The target was 50S ribosomal protein L13, a component of the large ribosomal subunit, from the DPANN group of archaea. The site was a mostly helical surface where arginines and lysines surrounded hydrophobic patches.

The target sequence, possibly a single domain, was: MIMVIAINGEGLVLGRLASFTAKKISQENVEIIIYNAKKIVVSGQKKDILRRYQQRRKKGDPIRGPFFPRTSVGIVRRAVRGMLGHTSPKGKARFKLLKVYEREDYGDAKDIIKVEVKTAKALEKSKYMTIGKLSQELGY

The binder was an antibody Fv, which started as: VH: QVQLVQSGAEVKKPGSSVKVSCKASGGIFRDLNIGWVRQAPGQGLEWMGVILPFIDSADYPQRFQGRVTITADESTATAYMELRSLRSDDTAVYYCARLNWFLGFDLYLDYWGQGTLVTVSS VL: DIQMTQSPSSLSASVGDRVTITCRASDMIEGYLNWYQHKPGEAPKLLIYSADILETGVPSRFSGSGSGTDFTLTINNLQPEDFATYYCQQQDGFVSSFGGGTKVEIK

Computation supplied every structure and every verdict on binding; nothing was measured. Numbering runs sequentially along each chain, and residues without a VH or VL label belong to the target.

Initially, CDR-H3 lay against Leu14, Val42, Tyr53 and Met83, with VH Asp106 pairing with Arg52 and Arg56. CDR-H2 covered Phe20 and Lys23, while CDR-L3 reached Gly85 and Thr87. Each variant was compared with the parent sequence, the best design up to that point.

Changing VH leucine 52 to isoleucine left predicted binding about the same. Both isomers only grazed Ser19 from CDR-H2, so the position of the branch probably mattered little.

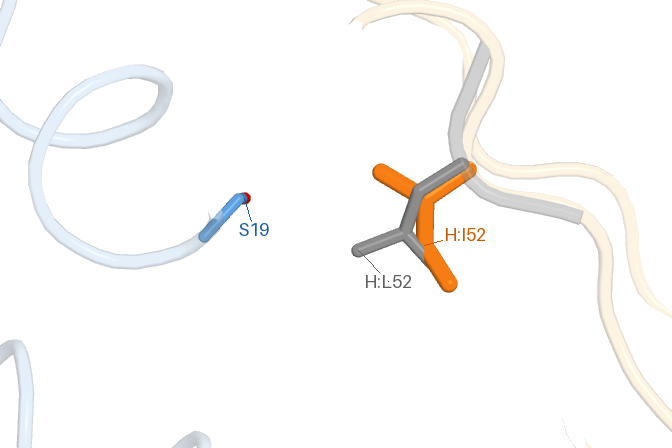
VH leucine 52 to isoleucine is shown beside Ser19, with the old side chain gray, the new one orange and target residues blue. Dashes in these pictures mark polar contacts in a single prediction; the text counts only contacts that most of the models share.

With VL glycine 31 to aspartate, the modelled interface improved. The glycine in CDR-L1 had made no lasting contact, whereas the aspartate formed a salt bridge with Arg56, a plausible source of the gain. Nearby, VL Tyr32 shifted from Arg78 to His86 and Thr87, and VL Glu30 lost its bridge to Arg81. This variant became the parent sequence.

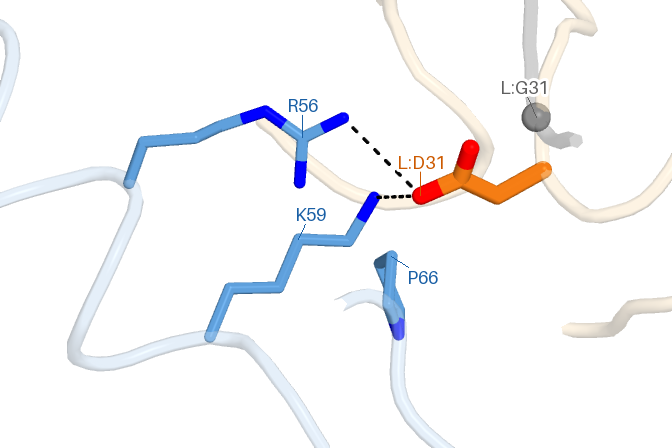
VL glycine 31 to aspartate is shown with Arg56, Lys59 and Pro66.

VH isoleucine 55 to leucine was computed to be neutral. Leucine kept the packing against Ser19 and Lys23 and added Phe20, but a backbone hydrogen bond to Lys23 disappeared. The parent sequence was retained.

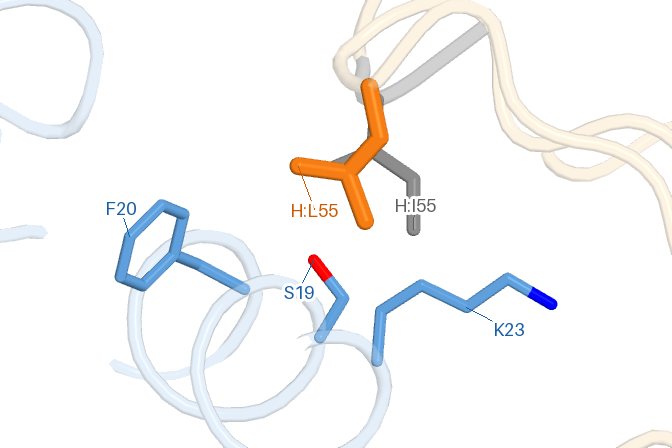
VH isoleucine 55 to leucine is shown with Ser19, Phe20 and Lys23.

VH phenylalanine 105 to methionine also scored level with the parent sequence. The flexible thioether still lay against Tyr53, Arg56 and Phe68, though no longer Arg78, suggesting that this CDR-H3 position did not require an aromatic ring.

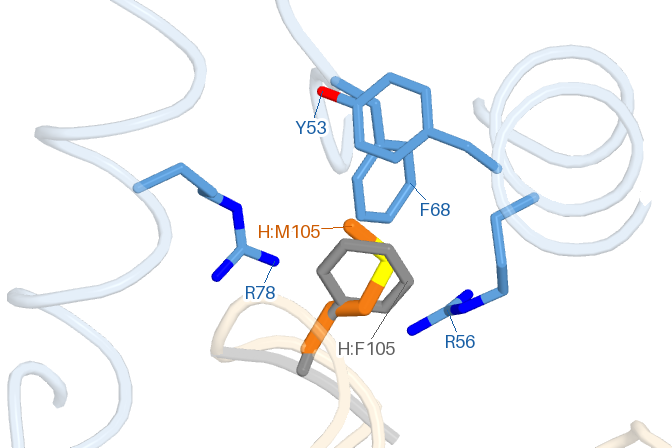
VH phenylalanine 105 to methionine is shown with Tyr53, Arg56, Phe68 and Arg78.

Turning VH aspartate 106 to proline was predicted to weaken binding greatly. Aspartate had formed a salt bridge with Arg56, and without it no reliable bound arrangement emerged. Proline both removes the charge and constrains the backbone, and either could have been responsible.

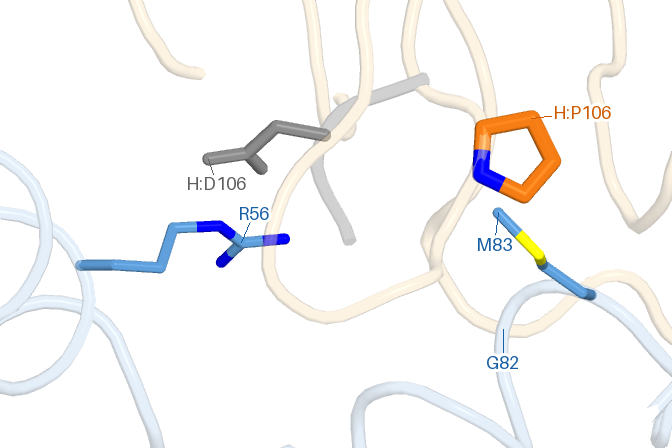
VH aspartate 106 to proline is shown with Arg56, Gly82 and Met83, the variant overlaid on the earlier design's pose.

A variant combining VH leucine 52 to glutamine, VH leucine 103 to lysine and VL glutamate 30 to aspartate was far inferior by the score. The glutamine hydrogen-bonded to Ser19 and the aspartate rested against Thr87, but the lysine abandoned leucine's packing with Val42 and Tyr53. VH Gly104 also lost its backbone bond to Arg78. A cation would seem ill suited to a hydrophobic patch amid arginines, though that edit was not isolated.

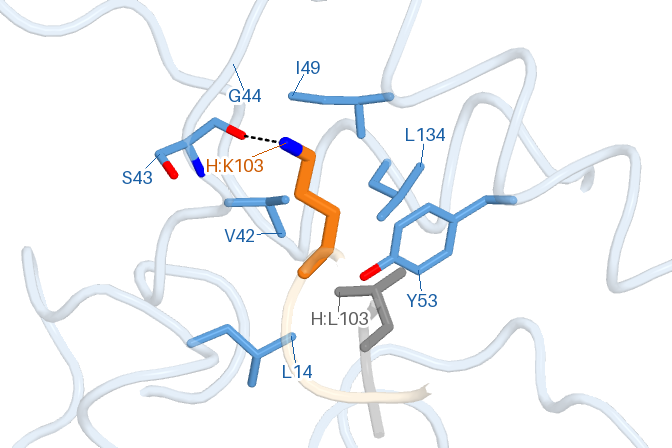
VH leucine 103 to lysine is shown with surrounding target residues, including Leu14, Val42, Ile49 and Tyr53.

When VL aspartate 92 to asparagine accompanied VL glycine 93 to leucine, the modelled interface deteriorated. Aspartate had hydrogen-bonded to both the backbone and side chain of Thr87, while asparagine merely brushed Gly82. Leucine reached Met83, apparently without compensating. Either the lost charge or the added bulk might have disturbed CDR-L3.

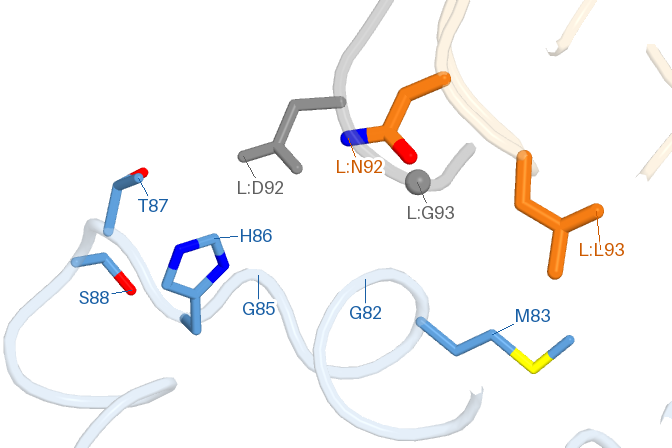
VL aspartate 92 to asparagine and VL glycine 93 to leucine are shown with Gly82, Met83, Gly85, His86, Thr87 and Ser88.

VH leucine 103 to valine, together with VL phenylalanine 94 to leucine, was computed to be unfavorable. Valine still met Val42 and Tyr53, but the new VL leucine largely gave up the ring's contact with Met83. Both side chains had shrunk, so looser packing was a possible cause.

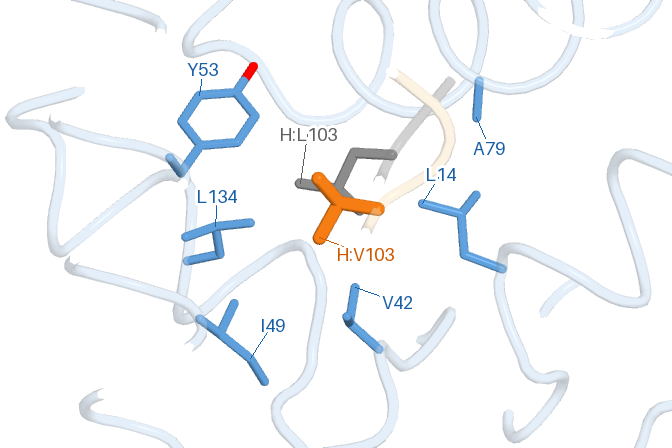
VH leucine 103 to valine is shown with Leu14, Val42, Ile49, Tyr53, Ala79 and Leu134.

VH asparagine 33 to aspartate made no appreciable difference to predicted binding. Neither side chain held a contact from this CDR-H1 position, so the added charge had no steady partner. The edit was not kept.

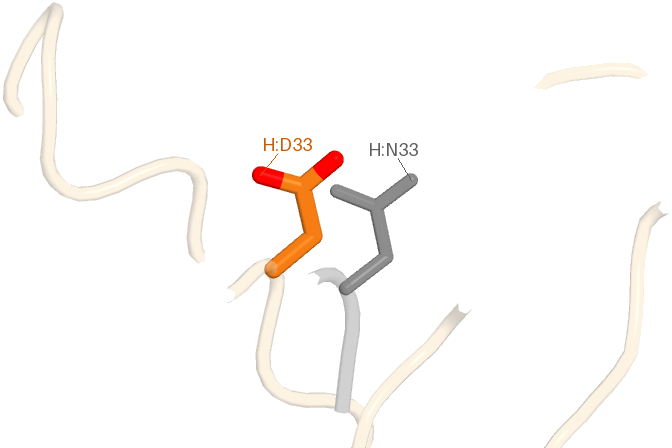
VH asparagine 33 to aspartate is shown, with no target residue near enough to draw.

Three VH edits, serine 57 to glycine, leucine 103 to lysine and glycine 104 to alanine, made the modelled interface deteriorate sharply. Contact between VH position 57 and Lys23 faded, and lysine again left Val42 and Tyr53. Alanine touched Tyr53 but lacked glycine's backbone bond to Arg78. The recurrence cast suspicion on the lysine without settling its share.

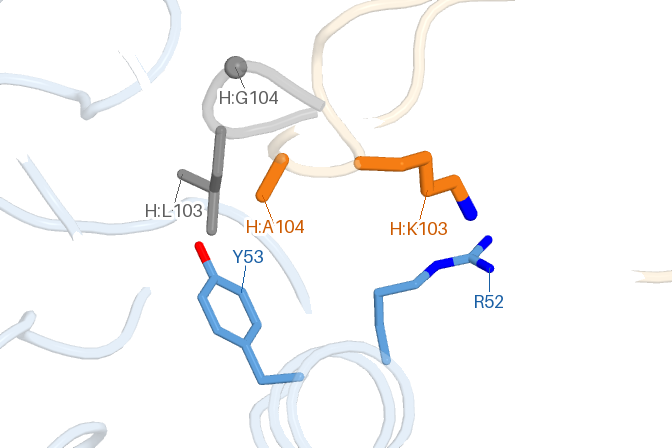
VH leucine 103 to lysine and VH glycine 104 to alanine are shown with Arg52 and Tyr53, the old binder overlaid on the new pose.

Pairing VH aspartate 106 to tryptophan with VL aspartate 92 to histidine was predicted to weaken binding. Tryptophan lay against Met83 instead of bridging to Arg56, and histidine lost the bonds to Thr87. Removing two well-placed carboxylates from a basic site probably outweighed the new packing.

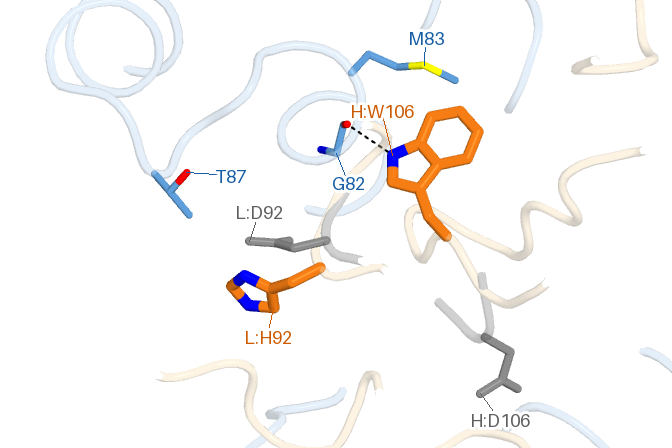
VL aspartate 92 to histidine and VH aspartate 106 to tryptophan are shown with Gly82, Met83 and Thr87, the old binder overlaid on the new pose.

The VH combination of isoleucine 55 to leucine, tryptophan 101 to glutamate and phenylalanine 105 to methionine was superior by the score. Leucine added Phe20, and methionine packed with Tyr53, Phe68 and Arg78. Glutamate kept only Met83 of tryptophan's broad footprint, while VH Leu103 gained Leu14. Since the other two edits had each been neutral, the glutamate or the combination presumably mattered. Its charge might have suited the basic surroundings, but it formed no salt bridge, and the contacts offered no clear explanation. All three edits entered the parent sequence.

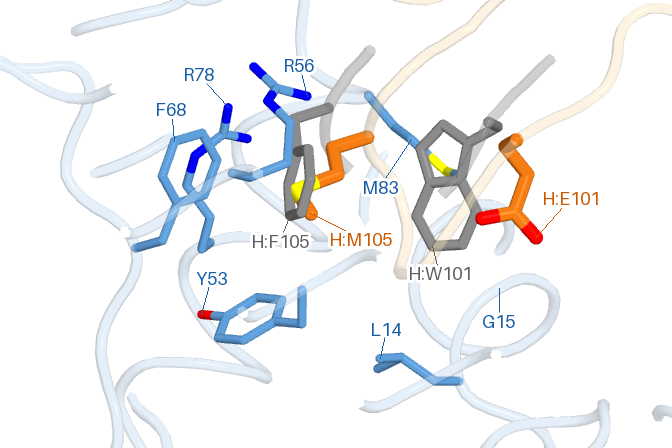
VH phenylalanine 105 to methionine and VH tryptophan 101 to glutamate are shown with Leu14, Gly15, Tyr53, Arg56, Phe68, Arg78 and Met83.

VH arginine 30 to serine, VH aspartate 31 to proline and VL phenylalanine 94 to leucine were together computed to be highly unfavorable. Serine gained a hydrogen bond to Arg16, but proline replaced a salt bridge to that arginine with simple packing. The leucine lost the ring's contact with Lys23 and hardly reached Met83. Either loss could have contributed.

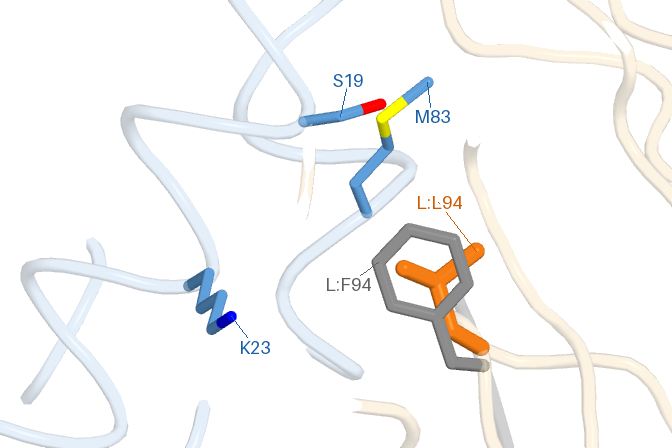
VL phenylalanine 94 to leucine is shown with Ser19, Lys23 and Met83.

Reverting VH leucine 55 to isoleucine left the modelled interface about as good as before. Isoleucine held Phe20 and Lys23 while releasing Ser19, so either isomer seemed adequate. Leucine stayed.

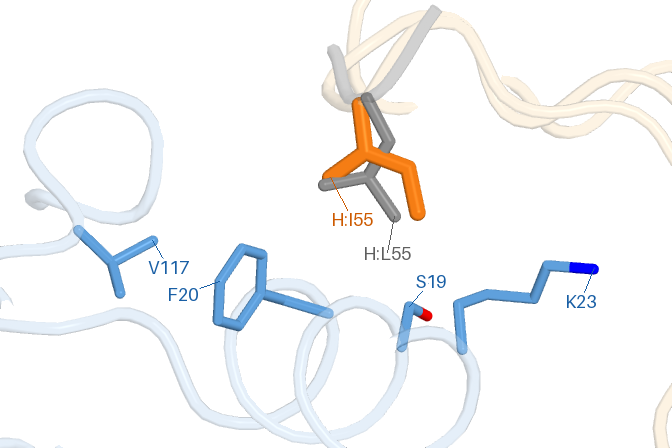
VH leucine 55 to isoleucine is shown with Ser19, Phe20, Lys23 and Val117.

Introducing VH aspartate 59 to tyrosine and VH aspartate 106 to phenylalanine gave a variant inferior by the score. Tyrosine forfeited a salt bridge to Lys23. Phenylalanine settled against Arg56 and Phe68 but gave up bridges to Arg52 and Arg56. Aromatic packing again appeared a poor exchange for charge pairing.

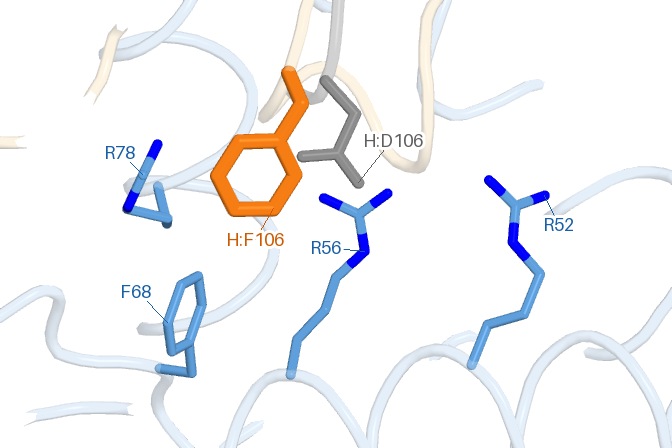
VH aspartate 106 to phenylalanine is shown with Arg52, Arg56, Phe68 and Arg78.

VH asparagine 33 to aspartate, joined by VL valine 95 to leucine, was predicted to strengthen binding. This time the aspartate bridged to Arg16, and VH Asp31 moved from Arg16 to Lys118, so CDR-H1 engaged two cations. Neither residue at VL position 95 made steady contact. The extra pairing was an appealing explanation, but the aspartate had been neutral alone in an earlier parent sequence, so the background or the leucine may have been needed. Both edits were kept.

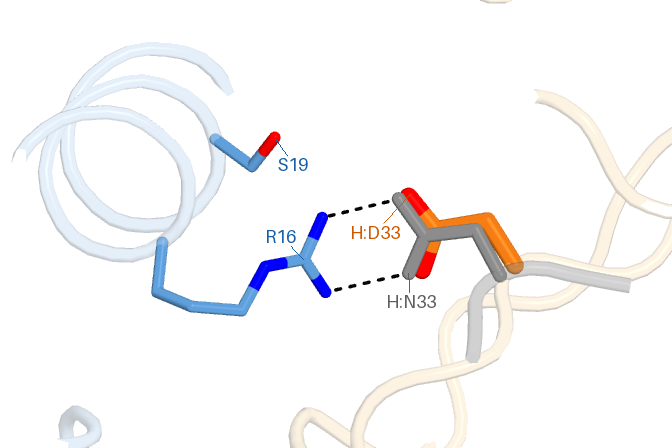
VH asparagine 33 to aspartate is shown with Arg16 and Ser19.

That variant was the best overall, with a confidently modelled interface and a score far superior to the start. It carried VH Asp33, Leu55, Glu101 and Met105, plus VL Asp31 and Leu95.

Its sequence was: VH: QVQLVQSGAEVKKPGSSVKVSCKASGGIFRDLDIGWVRQAPGQGLEWMGVILPFLDSADYPQRFQGRVTITADESTATAYMELRSLRSDDTAVYYCARLNEFLGMDLYLDYWGQGTLVTVSS VL: DIQMTQSPSSLSASVGDRVTITCRASDMIEDYLNWYQHKPGEAPKLLIYSADILETGVPSRFSGSGSGTDFTLTINNLQPEDFATYYCQQQDGFLSSFGGGTKVEIK

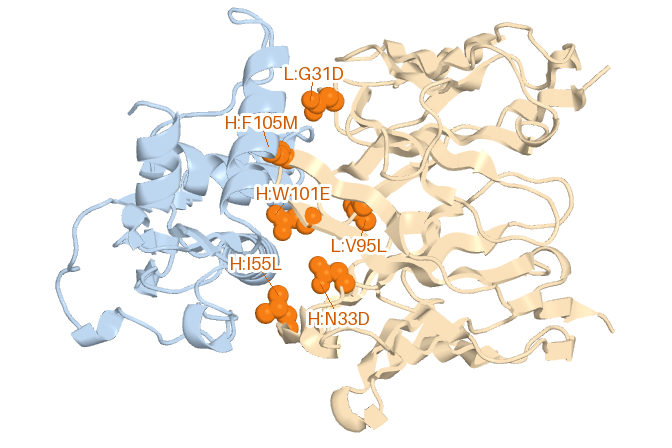
The final complex is shown with the target pale blue, the binder pale orange and the side chains that differ from the start as orange spheres.

For this target, the predictions favored carboxylates facing the basic residues: VH Asp106 at Arg52 and Arg56, VL Asp31 at Arg56, VH Asp59 at Lys23, and VH Asp33 and Asp31 at Arg16 and Lys118. VL Asp92 supplied hydrogen bonding to Thr87.

Between these polar anchors, they favored hydrophobic packing, with VH Leu103 on Leu14, Val42 and Tyr53, and VL Phe94 near Lys23 and Met83. VH position 55 accepted leucine or isoleucine, and VH position 105 phenylalanine or methionine, while VH position 101 did not need its tryptophan.

The predictions argued against proline at VH position 106. They also discouraged trading paired aspartates for rings, placing lysine at VH position 103 and shrinking VL Phe94, although those warnings rested on variants with several edits.